The target is the FMN-binding protein MioC from Paraglaciecola sp.

Target sequence: MAKFEIVVGSVLGATEYVADAVQEVLTENQHTSTIHLTPKLSELDENATWIICSSTHGAGDLPENIEPFSKELLAKQFLNTNFIVIGLGDSSYDTFCYGANKLEMLMTNTGAKQLIPAMHIDVLNHPVPENIAVEYLETYLKNSNLG

Starting binder: MSKEEKIKEETENFINYMSELLELLGELFEDLKEKLESGEASEYEINKVIDYIIFSIMQMFKKIIFYLNFLEEMKKQ

The predicted pose of the binder on its target:
Amino acid sequence: MAKFEIVVGSVLGATEYVADAVQEVLTENQHTSTIHLTPKLSELDENATWIICSSTHGAGDLPENIEPFSKELLAKQFLNTNFIVIGLGDSSYDTFCYGANKLEMLMTNTGAKQLIPAMHIDVLNHPVPENIAVEYLETYLKNSNLG
Amino acid sequence: MSKEEKIKEETENFINYMSELLELLGELFEDLKEKLESGEASEYEINKVIDYIIFSIMQMFKKIIFYLNFLEEMKKQ
Repeated sequence: MAKFEIVVGSVLGATEYVADAVQEVLTENQHTSTIHLTPKLSELDENATWIICSSTHGAGDLPENIEPFSKELLAKQFLNTNFIVIGLGDSSYDTFCYGANKLEMLMTNTGAKQLIPAMHIDVLNHPVPENIAVEYLETYLKNSNLG
Repeated sequence: MSKEEKIKEETENFINYMSELLELLGELFEDLKEKLESGEASEYEINKVIDYIIFSIMQMFKKIIFYLNFLEEMKKQ
């Protein structure tokens, strides 16, 4: 049993459905999790595994709801925090998954440990992005003996 | 891969993509209908379903455009 913090950056409903599906997988594997739709650093357990789920807004920007969280990460240290990144993007744009990539860089800069390579879900090739996130997380849990 | 094989493969990918997306949209509209009829769903829960429906419809049109552009590029070869 492990504790997870699911942090959401969303413009439309797709990333929120990804987060719901991620939480369902974790619950099915006897883990606990909390979904943060207005993430505040003070509300996250630093000793948990953080799953960052984010789309990209506009010309490569962070979604508005997660931008304050990204600013909180500046100049912080989280040496006991583990994290996973799941990005949603559209491969027809030059800014494919730039929001998720920015959050990955910010988390790495805190000293937190990235557990596996980030997943970039291309909605142009995957009409149901939550199914891709489920497969990715189930594979992680199996390979880490948490599943 | 030959031109004919590329067109066949991409057409099959397009058909499969659209079939999955239409199935998802059907499920989302049923979910929305149930939430509205129950009277128990919050405004947030209803808007989340509507937003994903809108997102999915936008992706449908993007995929159609991408496929039509692919076919036009194949004609130039």

None of these binders has been made or tested; all structures and binding effects are computed.

## Mutant 1: E20Q/L24V

Relative to the starting design, the first incumbent, E20Q/L24V weakens the predicted association. In binder helix 1, Q20 still packs against target P127, but the shorter V24 only grazes target V128, which L24 contacted. Binder Y52 also loses packing with target G13 and E130. The effects of removing a charge and shortening a side chain cannot be separated here.

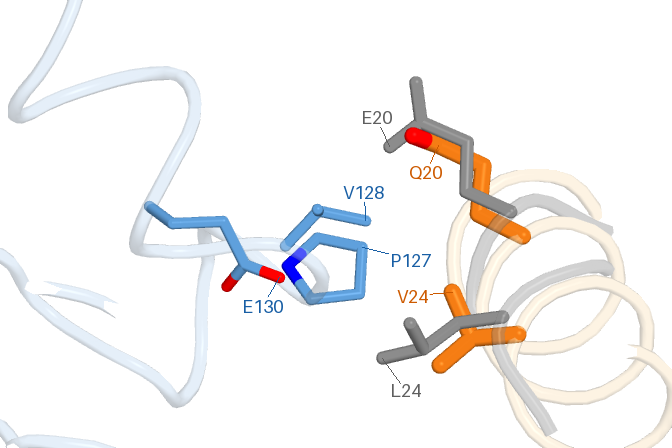
E20Q/L24V near target P127, V128 and E130, with old side chains in gray, new ones in orange and target residues in blue. Only one of the repeated predictions is pictured each time, with dashes for its possible hydrogen bonds; the discussion ignores those that don't recur across predictions.

## Mutant 2: Y52H

The Y52H variant is predicted to associate far less readily than the incumbent. From helix 2, binder Y52 packs against target G13, A14, Y17 and E130 and hydrogen-bonds to E130. Histidine retains only the contact with target Y17, while binder L28 loses its contact with that residue. The smaller ring probably cannot reach the glutamate.

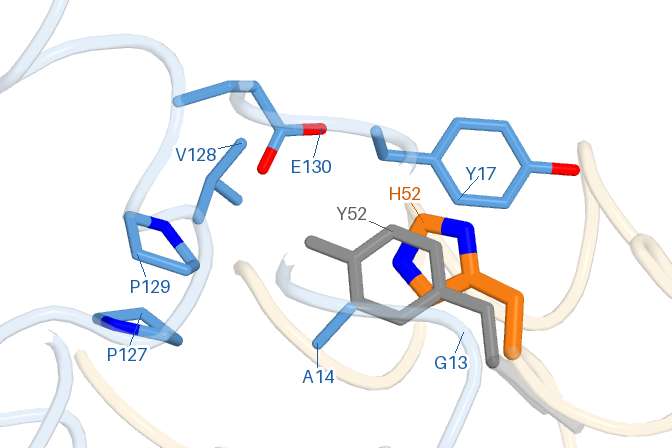
Y52H with target G13, A14, Y17 and P127 through E130.

## Mutant 3: Y17P

The Y17P variant is a much weaker binder in the prediction. Binder Y17, in helix 1, hydrogen-bonds to the backbone of target V123 and lies against loop residues L124, N125 and P127. With proline, no reliable complex emerges. Loss of the ring and distortion of the helix may both contribute.

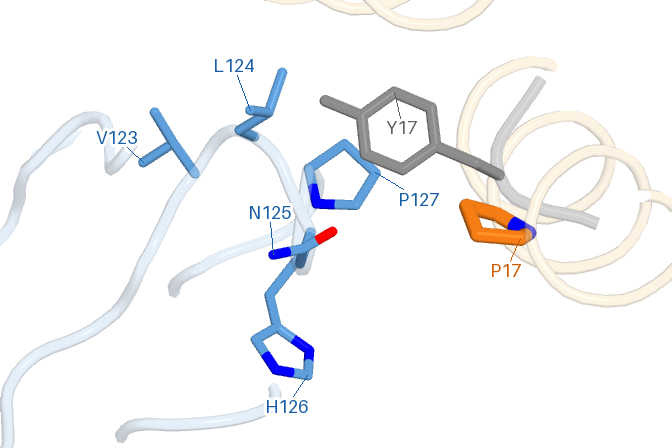
Y17P beside the target loop from V123 to P127.

## Mutant 4: Y44H

For Y44H, the computed binding strength stays about level. This helix 2 position exchanges packing against target L37 for a hydrogen bond to target E16. The two contacts appear to be of similar value, and the incumbent keeps its tyrosine.

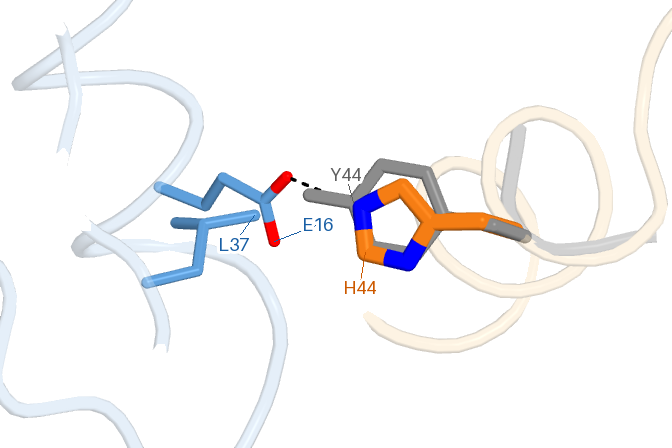
Y44H with target E16 and L37.

## Mutant 5: Y17L

If Y17L is applied, binding is expected to fall sharply. The binder can no longer be placed with confidence against the loop that its tyrosine contacted. Leucine is hydrophobic and favors helices, so position 17 seems to need more than those properties, perhaps a broad aromatic face.

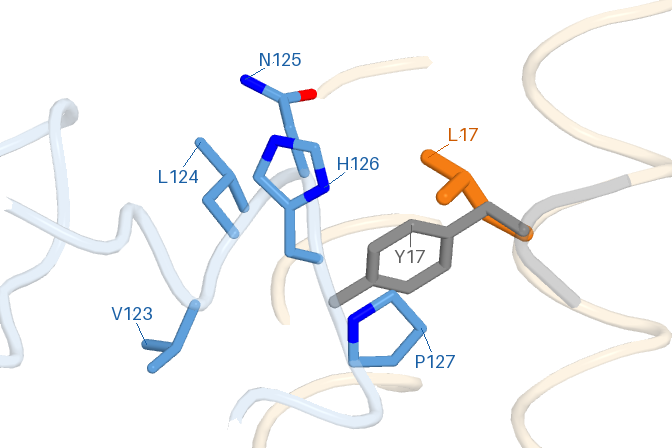
Y17L alongside target residues V123 to P127.

## Mutant 6: L28N/K62P

L28N/K62P greatly weakens the modelled association. Binder N28 largely gives up the packing of L28 against target Y17, and P62 touches target L124 instead of forming the lysine's salt bridge to D90. Binder Y52 and F66 lose contact with target G13 and L124, respectively. Proline may also disturb helix 2, but neither substitution is examined alone.

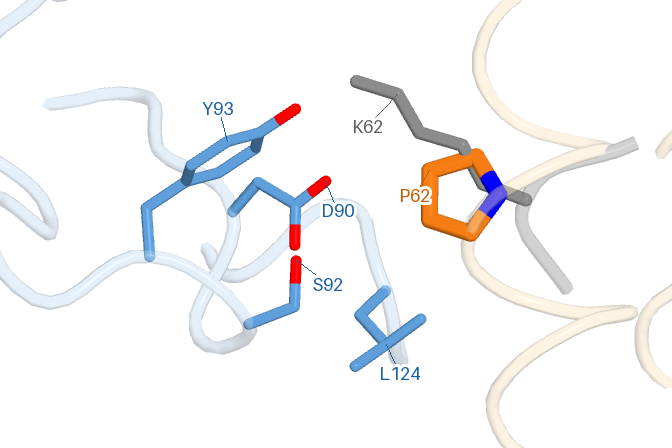
K62P with target D90, S92, Y93 and L124.

## Mutant 7: Y52R

The Y52R variant is predicted to associate more readily than the incumbent. Arginine preserves packing against target A14 and Y17, drops the G13 contact and replaces the hydrogen bond to E130 with a salt bridge. Binder Q59 gains a hydrogen bond to the backbone of target V123. A long chain with a positive tip appears well matched to this nonpolar patch bordered by an acid. Y52R is carried forward.

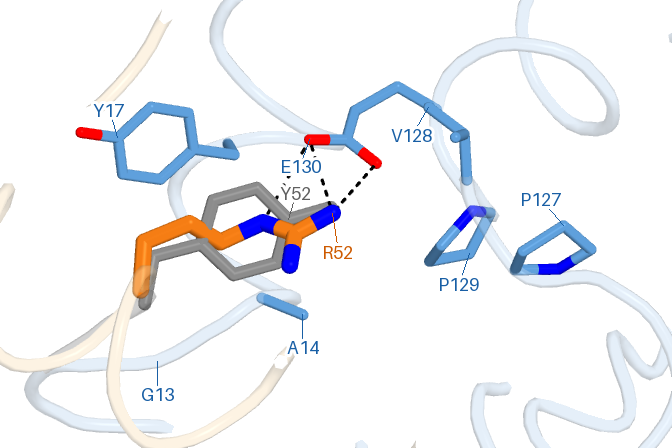
Y52R with target G13, A14, Y17 and P127 through E130.

## Mutant 8: S19G

The S19G variant differs little from the incumbent in computed binding. Neither residue makes a persistent target contact from this helix 1 position. Glycine's usual cost to helix stability is not evident, and serine is retained.

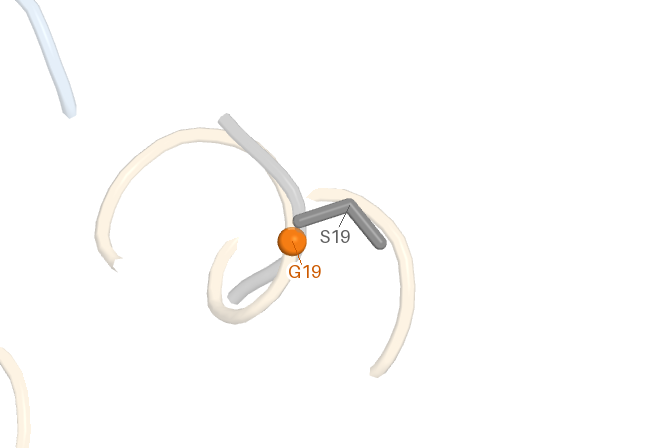
S19G, with no target residue close enough to be drawn.

## Mutant 9: Y17F/K62R

For Y17F/K62R, predicted binding holds roughly steady. Binder F17 loses the hydrogen bond to target V123 but still covers L124 through P127, and R62 keeps the salt bridge to target D90 while adding packing there. Binder Q59 gains a hydrogen bond to the target H126 backbone, and binder K63 adds contacts with L124 and N125. The ring at position 17 probably matters more than its hydroxyl, although these gains could mask a loss. Neither substitution is adopted.

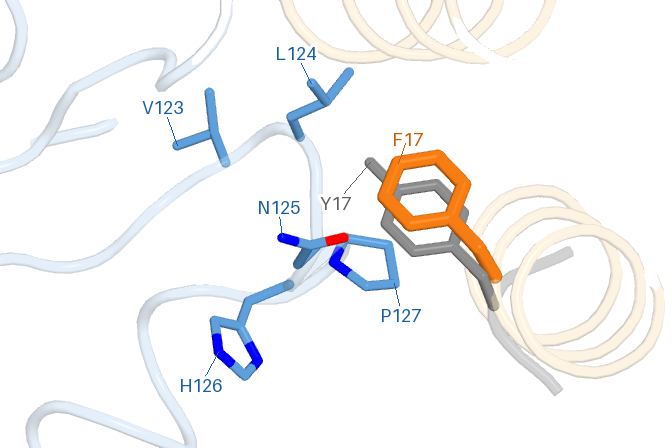
Y17F against target residues V123 to P127.

## Mutant 10: F66Y

If F66Y is applied, binding is expected to stay essentially flat. Binder F66, in helix 2, only brushes target L124 in the incumbent, and tyrosine packs against it more fully. The added contact brings no clear benefit, so phenylalanine remains.

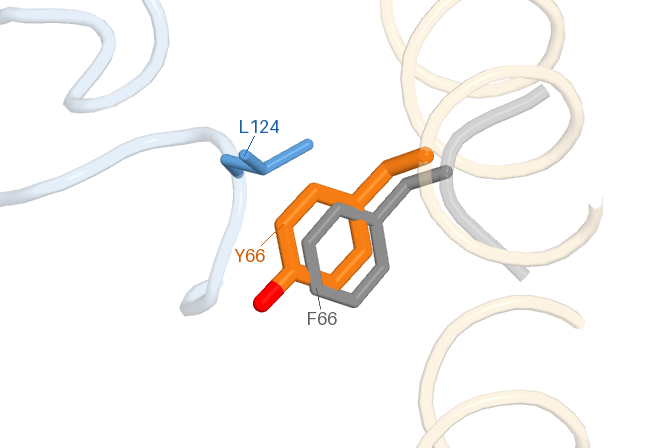
F66Y next to target L124.

## Mutant 11: L22F/L24A

L22F/L24A strengthens the predicted association. Binder position 22 has no lasting target contact before or after, and A24 nearly abandons the leucine's packing against target V128. Meanwhile, binder Q59 gains a hydrogen bond to the target H126 backbone and packing against P127. Contacts at the substituted positions do not explain the gain, which may reflect a shift in how the helices sit. Both substitutions enter the incumbent.

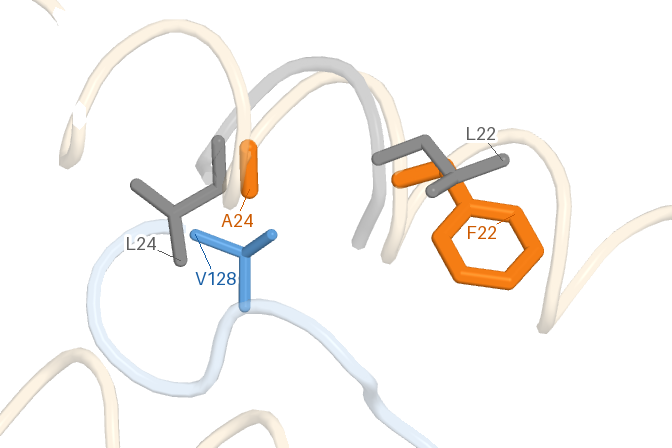
L22F/L24A with target V128.

## Mutant 12: Y44H/R52Y

The Y44H/R52Y variant is predicted to associate less readily than the incumbent. Binder H44 reproduces the contacts that Y44 now makes, packing against target L12 and hydrogen-bonding to E16. Y52 returns the salt bridge with target E130 to a hydrogen bond. Binder Q59 loses its hydrogen bonds to the target backbone at V123, H126 and P127, although binder K63 gains one to N125. Given the earlier single substitutions, the reversion at 52 is the likelier cause.

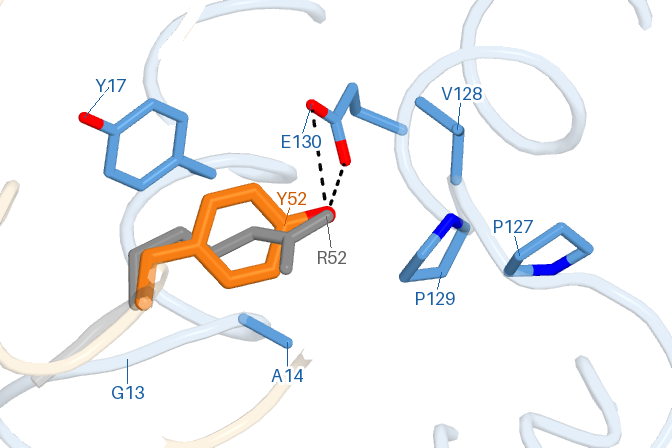
R52Y with target G13, A14, Y17 and P127 through E130.

## Mutant 13: R52Y/K63G

The R52Y/K63G variant is a far weaker binder in the model, with no dependable bound arrangement. It removes both the arginine that pairs with target E130 and the helix 2 lysine that hydrogen-bonds to the target L124 backbone. Earlier designs with Y52 still dock, which suggests that losing K63, or placing glycine in the helix, adds to the damage.

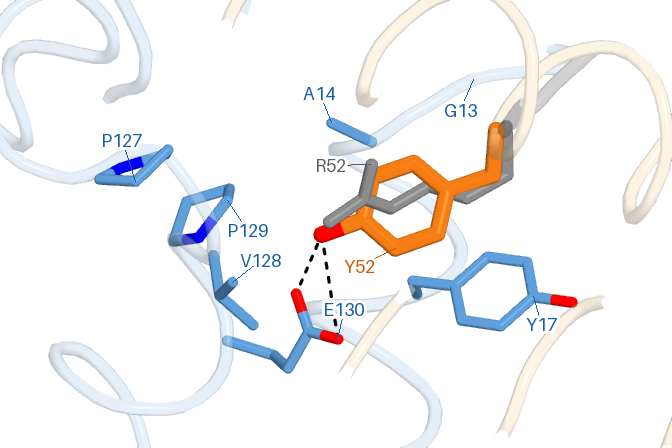
R52Y in the K63G double mutant, with target G13, A14, Y17 and P127 through E130.

## Mutant 14: V49L/K63I

For V49L/K63I, computed binding strength drops steeply, and the docking is again uncertain. In the incumbent, binder V49 makes only glancing contact with target Y17. Isoleucine at 63, like glycine, has no side-chain donor for the target L124 backbone. That shared deficit points toward K63, although crowding by L49 cannot be excluded.

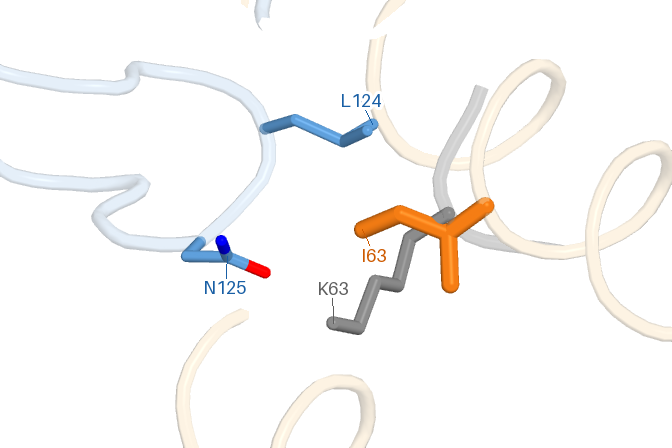
K63I near target L124 and N125.

## Mutant 15: Y44F/R52I

If Y44F/R52I is applied, binding is expected to decline greatly. Binder F44 loses the L12 packing and E16 hydrogen bond, and merely grazes target L37. I52 still packs against target A14 and Y17 but cannot pair with E130. Binder Q59 loses hydrogen bonds to target V123 and H126, and binder Y17 loses contact with H126, while K63 gains a bond to N125. Nonpolar packing seems a poor replacement for the two polar links to glutamates, though their shares are unresolved.

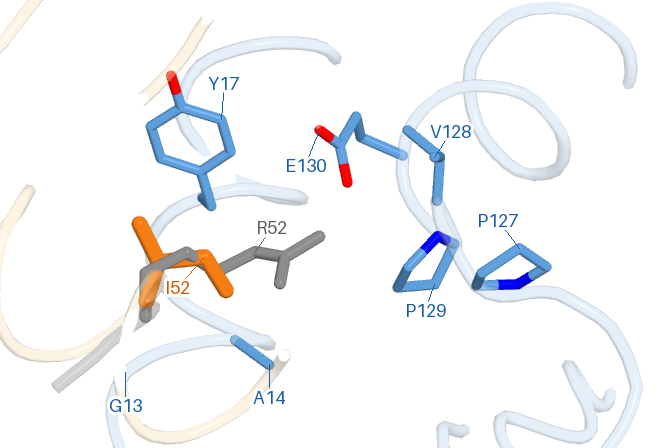
R52I with target G13, A14, Y17 and P127 through E130.

## Mutant 16: D51G/I65E

D51G/I65E strengthens the modelled association. Binder D51 packs against target L12 and hydrogen-bonds to the G13 backbone, whereas glycine scarcely contacts either. Position 65, also in helix 2, makes no regular target contact as either residue. Binder K62 gains a hydrogen bond to target Y93. Removing an aspartate beside an acidic surface could help, but the contacts do not establish the cause or separate the substitutions. Both are kept.

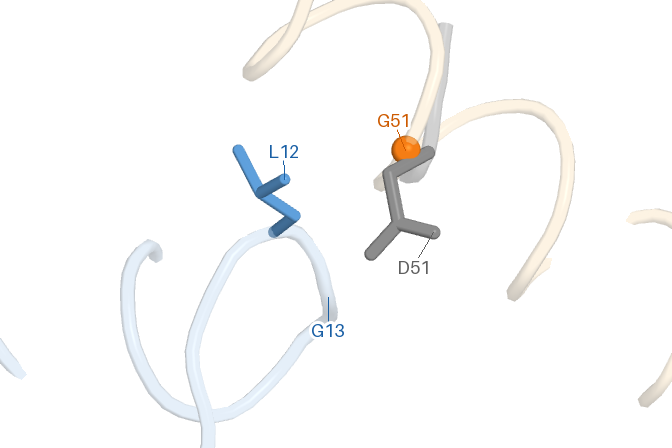
D51G beside target L12 and G13.

## Resulting design and target preferences

The best design carries L22F/L24A/D51G/Y52R/I65E. Its modelled interface is confident, and its predicted binding is far stronger than that of the starting design.

Final binder: MSKEEKIKEETENFINYMSELFEALGELFEDLKEKLESGEASEYEINKVIGRIIFSIMQMFKKIEFYLNFLEEMKKQ

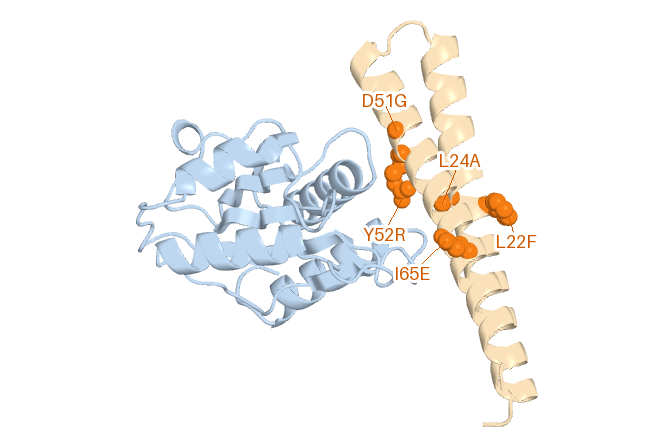
The whole final complex, with the target in pale blue, the binder in pale orange and side chains that differ from the start as orange spheres.

The predictions favor a binder that engages both the target's V123–V128 loop and its acidic helical surface. Along the loop, they favor an aromatic ring at binder position 17 and hydrogen-bond donors to the backbone, supplied by binder Q59 and K63. At position 52, arginine does best, packing against target A14 and Y17 while pairing with E130. Position 44 accepts tyrosine or histidine, both able to hydrogen-bond to target E16.

Binder K62 ends up against target Y93, and arginine appears tolerated there in an earlier design. Binder K48 pairs with target E16 and D20, while binder L21 and F55 pack against target P127 and A14/V123, respectively; these three positions, like Q59, are never varied. Small residues at 24 and 51 are compatible with improved predicted binding, though each arrives with a second substitution.

The predictions disfavor proline or leucine at 17 and histidine at 52. From double mutants, and so with less certainty, they also disfavor removing the polar groups at 44, 52 and 63, or combining a polar residue at 28 with proline at 62.